Client: My target is a DUF4176 domain-containing protein from Eubacteriales. The site mixes basic, acidic and hydrophobic side chains, so an antibody must accommodate both kinds of charge while covering nonpolar surface.

The target sequence is: MVKYLPIGTIVLLKNTKKRLMIYGRKETHLESKQVFDYIGCLFPEGYIDDDFVFFFNEDQIGKVTHMGLNDPEDEAFISEYLNTDNAAAFK

The starting antibody Fv is: VH: QVQLQQSGAELVRPGTSVKISCKASGYDFADNYLGWVKQRPGHGLEWIGDIFPGDGETNYNEKFKGKATLTADTSSSTAYMQLSSLTSEDSAVYFCATEGILRAYWGQGTTLTVSS VL: DIQMTQSSSSFSVSLGDRTTITCKASEDINRYLAWFQQKPGNAPRLLISGGSRRQTGVPSRFSGSGSGKDYTLSITSLQTEDVATYYCQQQKTMLWTFGGGTKLEIK

Here is the predicted structure of the unmutated complex.
Amino acid sequence: MVKYLPIGTIVLLKNTKKRLMIYGRKETHLESKQVFDYIGCLFPEGYIDDDFVFFFNEDQIGKVTHMGLNDPEDEAFISEYLNTDNAAAFK
Amino acid sequence: QVQLQQSGAELVRPGTSVKISCKASGYDFADNYLGWVKQRPGHGLEWIGDIFPGDGETNYNEKFKGKATLTADTSSSTAYMQLSSLTSEDSAVYFCATEGILRAYWGQGTTLTVSS
Amino acid sequence: DIQMTQSSSSFSVSLGDRTTITCKASEDINRYLAWFQQKPGNAPRLLISGGSRRQTGVPSRFSGSGSGKDYTLSITSLQTEDVATYYCQQQKTMLWTFGGGTKLEIK
């Protein structure tokens, strides 16, 4: 069961010291054609250019330092578009 | 404005320990790694290690394991580096620095002199 | 650990000249590379991040380039205030390692 963190969540990836803000979920990386759980940008800088956009999966997250907004609309989006088996509540 | 203010110069005897402080302001101290760097003349910049103050995670350069101990106090936004069993090889300027890709802020440096 | 090699420890250059400083990583660091300038008695100053992104307030005569393992810092029209030691640092892994430094001197 895949749990998706809310948009606006701040994370640090394993093996790096980069603070990232999640701004996309279940995104296709165009060059590799691979689907990733998340796309992020540097926090607090936001989008700078494509060299500082990060595609990553749940298992690459080391720390969560701030949880984004998870309201009823986000719950519906996760259920309808991101998870196929009525996924567990997002933690 | 981000600032890192380090404690003052130290003159100490061999075999003792010293604790250098780095007080942070202007950013979220608990949620950012803070690193420490050694500089001796002729040796360039050597990364010692870092700490994530919010959970106390540390990473050390193998060369400094057993020599340096990194701690942090989030209530005072202050990081500490303790250097133990001091020798003349530990005489150097020590810097604390934030660890980010697009921004780096450095303390002013703390000069340590180990002299008999 | 990723080793960072700056092949020249010092250069003697004339004012107004162009110079380049090279930095080689022991493995692909995917542009997670910073350049620092340090003058005697001061903390290092970040010049370039992400291999090529100039920091605010850094003169346009400084530029960074490279990818993979190989990176360069270019200084055009060298000025007296550019006399310093320049360090690269990889920022790909948790163990942020520096190159040995390259000192610029005036002929």

Consultant: Nobody has measured binding here, and all structures and outcomes are computed predictions. Numbering is sequential along each chain.

At the start, target Lys17 forms salt bridges with heavy-chain Asp50 and Glu99 and touches heavy-chain Tyr33 and light-chain Met94 and Trp96. Target Lys63 pairs with heavy-chain Asp55 and Glu57, and target Asp51 with light-chain Arg31.

Client: What happens with heavy-chain Asp50Tyr and Phe52Met plus light-chain Trp96Asp?

Consultant: Asp50 and Trp96 both engage target Lys17, while heavy-chain Phe52 rests against target Leu12 and Lys63. Predicted affinity decreases relative to the start. Tyr50 touches Lys17 and Asp96 supplies a replacement salt bridge, but Met52 hardly reaches its neighbors. Lost aromatic packing may contribute, though the mutations cannot be judged separately.

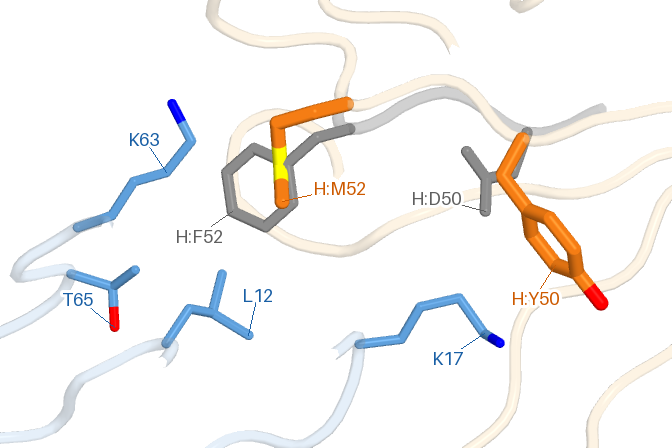
Heavy-chain Phe52Met and Asp50Tyr, with old side chains gray, new ones orange, and target Leu12, Lys17, Lys63 and Thr65 blue. Dashes in these pictures mark polar contacts in a single prediction; some don't hold up in repeat predictions, and the text doesn't count them.

Client: How about heavy-chain Asp31Glu with Phe52Ala?

Consultant: Asp31 lies against target Thr65, and Phe52 covers target Leu12 and Lys63. This pair is expected to hurt badly. No reliable binding pose emerges, so removal of the ring is only a plausible cause.

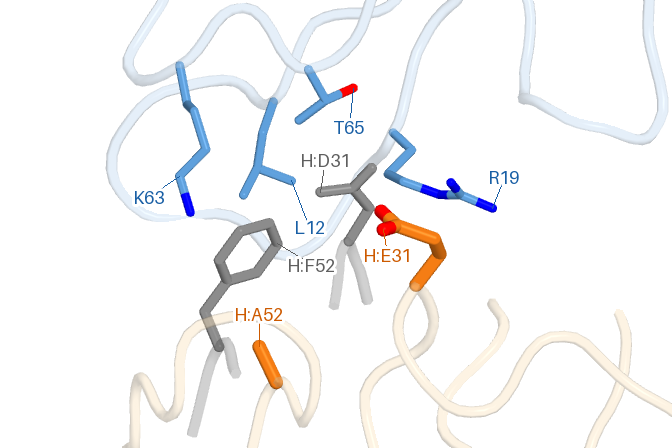
Heavy-chain Asp31Glu and Phe52Ala, with target Leu12, Arg19, Lys63 and Thr65.

Client: And heavy-chain Phe52Glu and Ile101His with light-chain Thr93Gln?

Consultant: Besides that same ring, this replaces Ile101, which contacts target Lys18, and Thr93, which grazes target Lys17. The design is far inferior by the score, leaving the start as the running best. Its placement is too uncertain for contacts to explain the loss.

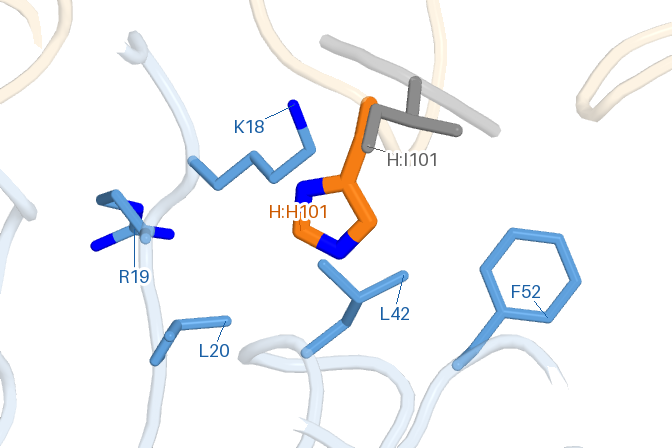
Heavy-chain Ile101His laid onto the earlier design's pose, with target Lys18, Arg19, Leu42 and Phe52.

Client: What do light-chain Tyr32Phe and Lys92Asn do?

Consultant: Tyr32 in CDR-L1 touches target Phe54, while Lys92 in CDR-L3 has no consistent partner. Predicted affinity increases, and both mutations are carried forward. Phe32 contacts target Lys18, Phe52 and Phe54, and Asn92 makes a backbone hydrogen bond with Lys18. Light-chain Arg31 also gains contact with target Phe52. A less polar ring may suit this aromatic patch, and removing a positive charge near Lys18 could matter too.

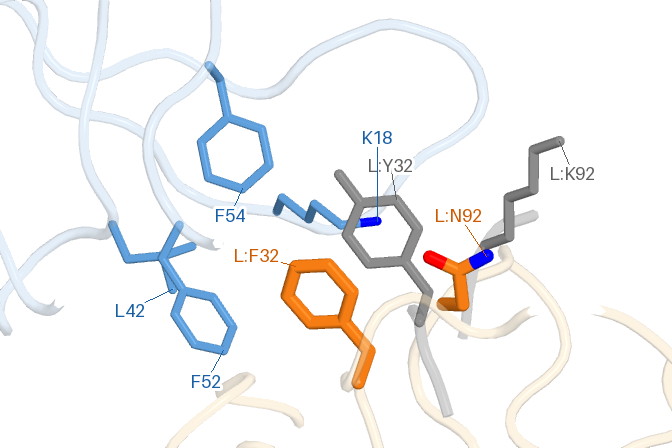
Light-chain Tyr32Phe and Lys92Asn, with target Lys18, Leu42, Phe52 and Phe54.

Client: What about light-chain Gly50Val?

Consultant: This CDR-L2 glycine only brushes target Phe52. Predicted affinity is about unchanged, so glycine stays. Valine does pack against that ring, but heavy-chain Leu102 loses contact with target Leu42, perhaps offsetting the gain.

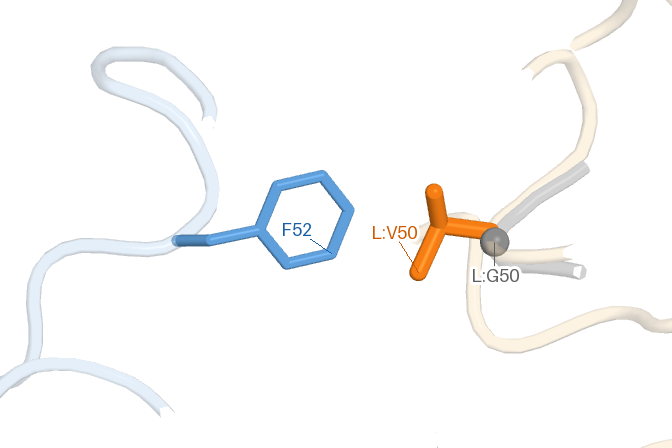
Light-chain Gly50Val, with target Phe52.

Client: How do heavy-chain Tyr33Phe, Glu57Gln and Arg103Tyr fare?

Consultant: In the running best, Tyr33 touches target Leu12 and Lys17, Glu57 pairs with target Lys63, and Arg103 skims target Glu45. The combination is predicted to impair binding. Phe33 keeps only Lys17, Gln57 offers a hydrogen bond in place of the salt bridge, and Tyr103 meets target Pro44. Weaker engagement of Leu12 and Lys63 may be responsible, although contacts also change elsewhere.

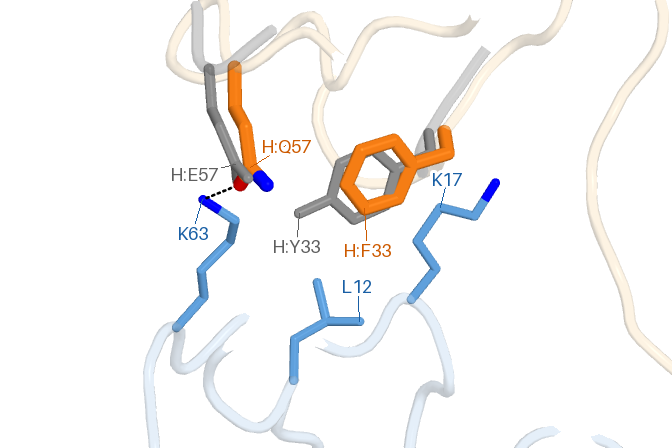
Heavy-chain Tyr33Phe and Glu57Gln, with target Leu12, Lys17 and Lys63.

Client: And heavy-chain Asp31Ile, Tyr33Arg and Ile101Leu?

Consultant: Asp31 contacts target Thr65, Tyr33 target Leu12 and Lys17, and Ile101 target Lys18 and Leu42. Predicted affinity decreases sharply. Arginine beside Lys17 could be repulsive, but without a dependable pose that remains a guess.

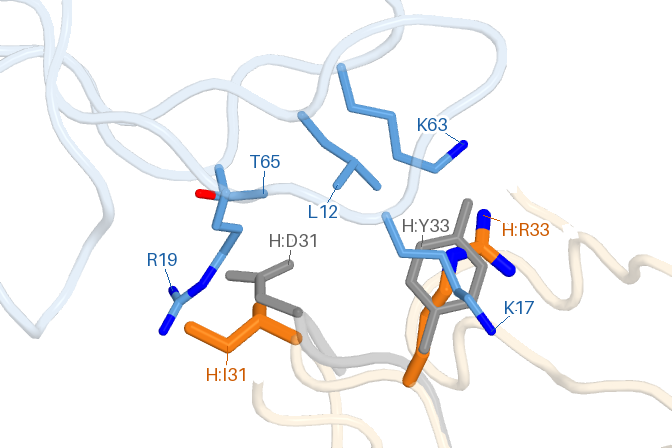
Heavy-chain Tyr33Arg and Asp31Ile, with target Leu12, Lys17, Arg19, Lys63 and Thr65.

Client: What does heavy-chain Phe52His do alone?

Consultant: The phenyl ring spans target Leu12 and Lys63. Histidine is expected to hurt. It retains Lys63 but loses Leu12, suggesting that a smaller, more polar ring covers the leucine poorly. Heavy-chain Asn32 also stops packing against target Arg19.

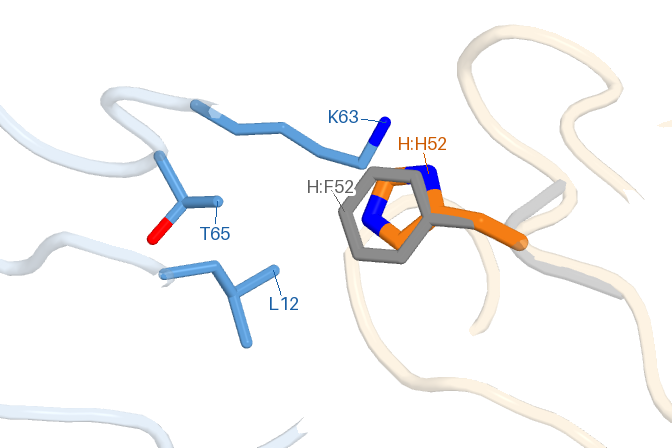
Heavy-chain Phe52His, with target Leu12, Lys63 and Thr65.

Client: How about heavy-chain Asn32Glu?

Consultant: Asn32 in CDR-H1 touches target Arg19 and hydrogen-bonds to it. The design is roughly level by the score and is not kept. Glutamate forms a salt bridge with Arg19, but the cost of stripping water from the charges may cancel the benefit.

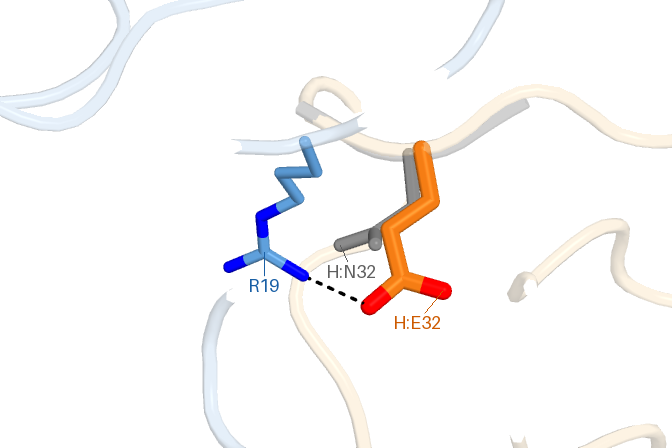
Heavy-chain Asn32Glu, with target Arg19.

Client: What follows from heavy-chain Asp55Arg and Glu99Ser?

Consultant: These acids form salt bridges with target Lys63 and Lys17, respectively. Replacing both is predicted to impair binding. Arg55 lies against Lys63 and hydrogen-bonds to the backbone of target Val64, while Ser99 touches Lys17. Those contacts probably fail to make up for the lost charge pairing.

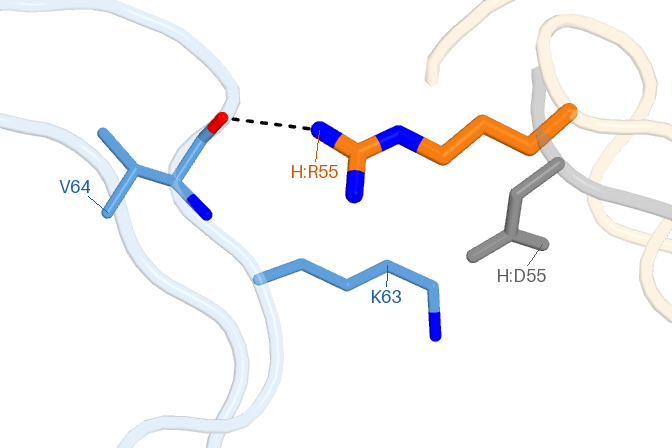
Heavy-chain Asp55Arg, with target Lys63 and Val64.

Client: And heavy-chain Phe52Pro?

Consultant: Again this is the CDR-H2 ring over target Leu12 and Lys63. Predicted affinity decreases greatly. Proline makes no lasting target contact, the antibody shifts, and heavy-chain Asp55 loses its salt bridge to Lys63 as heavy-chain Asp31 gains one. The ring may help set the pose, and proline could also distort the loop.

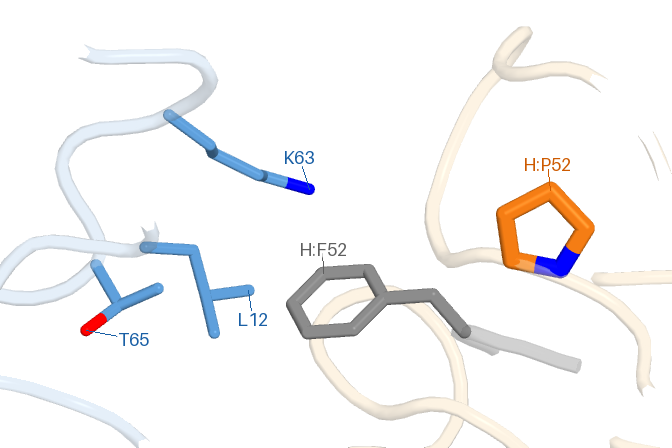
Heavy-chain Phe52Pro, with target Leu12, Lys63 and Thr65.

Client: What about heavy-chain Asp31Asn and Gly54Glu with light-chain Arg53Phe?

Consultant: Asp31 touches target Thr65, Gly54 has no regular partner, and Arg53 in CDR-L2 scarcely reaches target Ile48. Together they are expected to help, and all three enter the running best. Phe53 settles against target Ile48 and Phe52, although heavy-chain Leu102 loses target Leu42 and Ile48. Asn31 keeps Thr65, and Glu54 finds no stable contact. The new hydrophobic packing is the likeliest explanation, but no design isolates it.

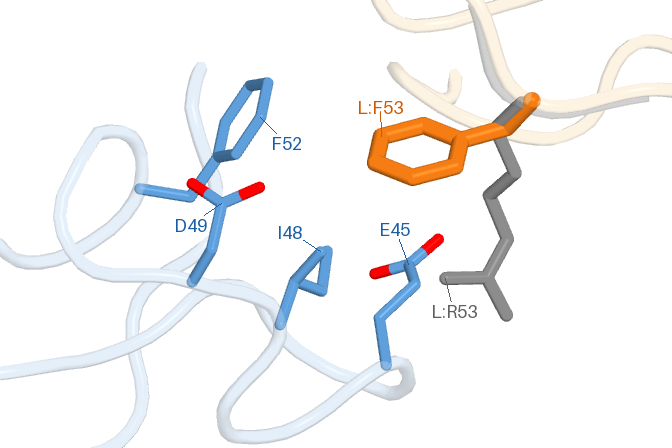
Light-chain Arg53Phe, with target Glu45, Ile48, Asp49 and Phe52.

Client: How does light-chain Arg31Glu fare?

Consultant: Arg31 forms salt bridges with target Asp49 and Asp51 and leans on target Phe52. The reversal is inferior by the score. Glutamate gives up those interactions and puts negative charge near Asp51, probably turning attraction into repulsion.

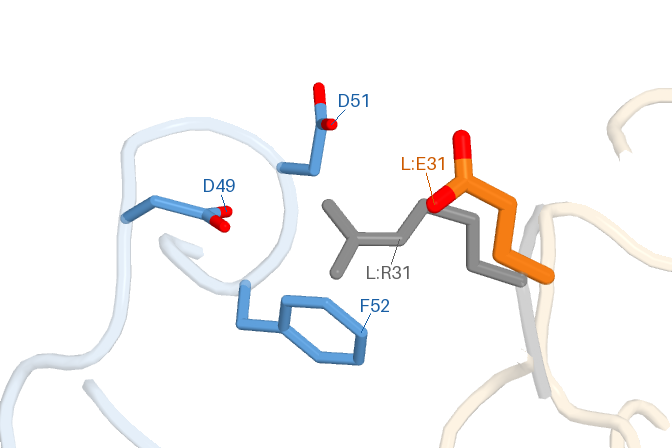
Light-chain Arg31Glu, with target Asp49, Asp51 and Phe52.

Client: What happens with heavy-chain Asn32Arg?

Consultant: Asn32 still touches and hydrogen-bonds to target Arg19. The mutation is predicted to improve binding and joins the running best. Arg32 packs against Arg19 despite their like charges. Elsewhere, heavy-chain Tyr33 gains target Lys63 and heavy-chain Ile101 gains a backbone hydrogen bond with target Glu45, while the losses include the salt bridge from heavy-chain Glu99 to target Lys17. Arginines can stack their flat ends, but these contacts do not clearly explain the result.

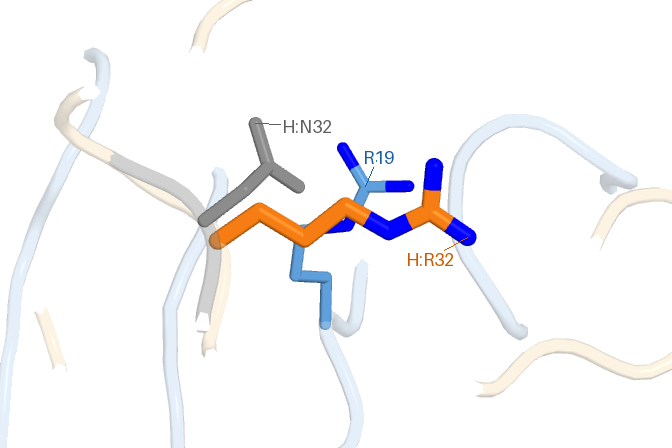
Heavy-chain Asn32Arg, with target Arg19.

Client: And heavy-chain Phe52Tyr?

Consultant: This adds a hydroxyl to the ring lying on target Leu12 and Lys63. Predicted affinity decreases. Tyrosine keeps both contacts, while heavy-chain Leu102 loses a backbone hydrogen bond with target Glu45. The added polarity may fit poorly, though the local contacts reveal no cause.

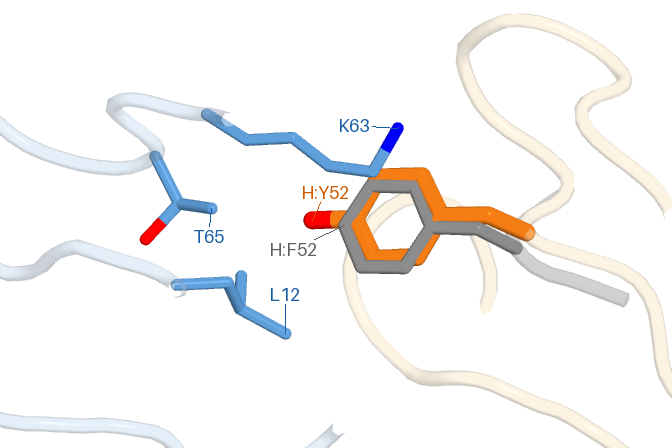
Heavy-chain Phe52Tyr, with target Leu12, Lys63 and Thr65.

Client: Which design is best overall?

Consultant: It combines heavy-chain Asp31Asn, Asn32Arg and Gly54Glu with light-chain Tyr32Phe, Arg53Phe and Lys92Asn. It is far superior to the start by the score, and its interface is predicted with confidence.

Its sequence is: VH: QVQLQQSGAELVRPGTSVKISCKASGYDFANRYLGWVKQRPGHGLEWIGDIFPEDGETNYNEKFKGKATLTADTSSSTAYMQLSSLTSEDSAVYFCATEGILRAYWGQGTTLTVSS VL: DIQMTQSSSSFSVSLGDRTTITCKASEDINRFLAWFQQKPGNAPRLLISGGSFRQTGVPSRFSGSGSGKDYTLSITSLQTEDVATYYCQQQNTMLWTFGGGTKLEIK

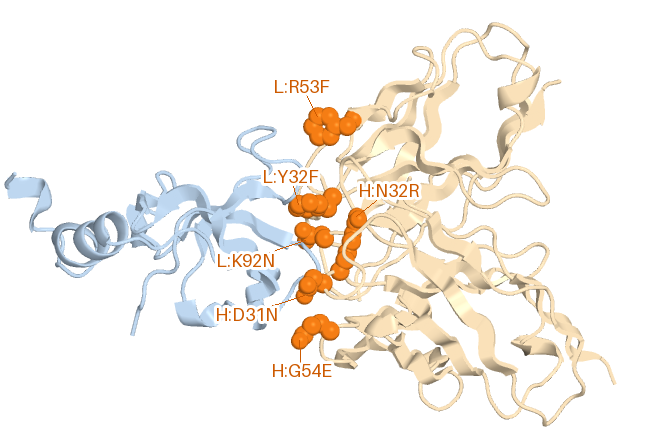
The whole final complex, with the target pale blue, the binder pale orange, and side chains that differ from the start as orange spheres.

Client: What does this target want from a binder?

Consultant: The predictions favor phenylalanine at heavy-chain 52 over target Leu12 and Lys63, with acids at heavy-chain 55 and 57 pairing with that lysine. Target Lys17 is held by an acid, heavy-chain Asp50, amid the bulky heavy-chain Tyr33 and light-chain Met94 and Trp96.

They also favor nonpolar rings at light-chain 32 and 53 against target Ile48, Phe52 and Phe54, and asparagine at light-chain 92 beside target Lys18, though each comes with other mutations. Light-chain 31 is best left positive for target Asp49 and Asp51. Heavy-chain Ile101 and Leu102 add packing and backbone hydrogen bonds around target Glu45. At heavy-chain 32, arginine is favored over glutamate beside target Arg19, so charge alone can mislead.

The predictions argue against replacing heavy-chain Phe52, even with a similar ring, making light-chain 31 acidic, or stripping away several acids that face the target's lysines.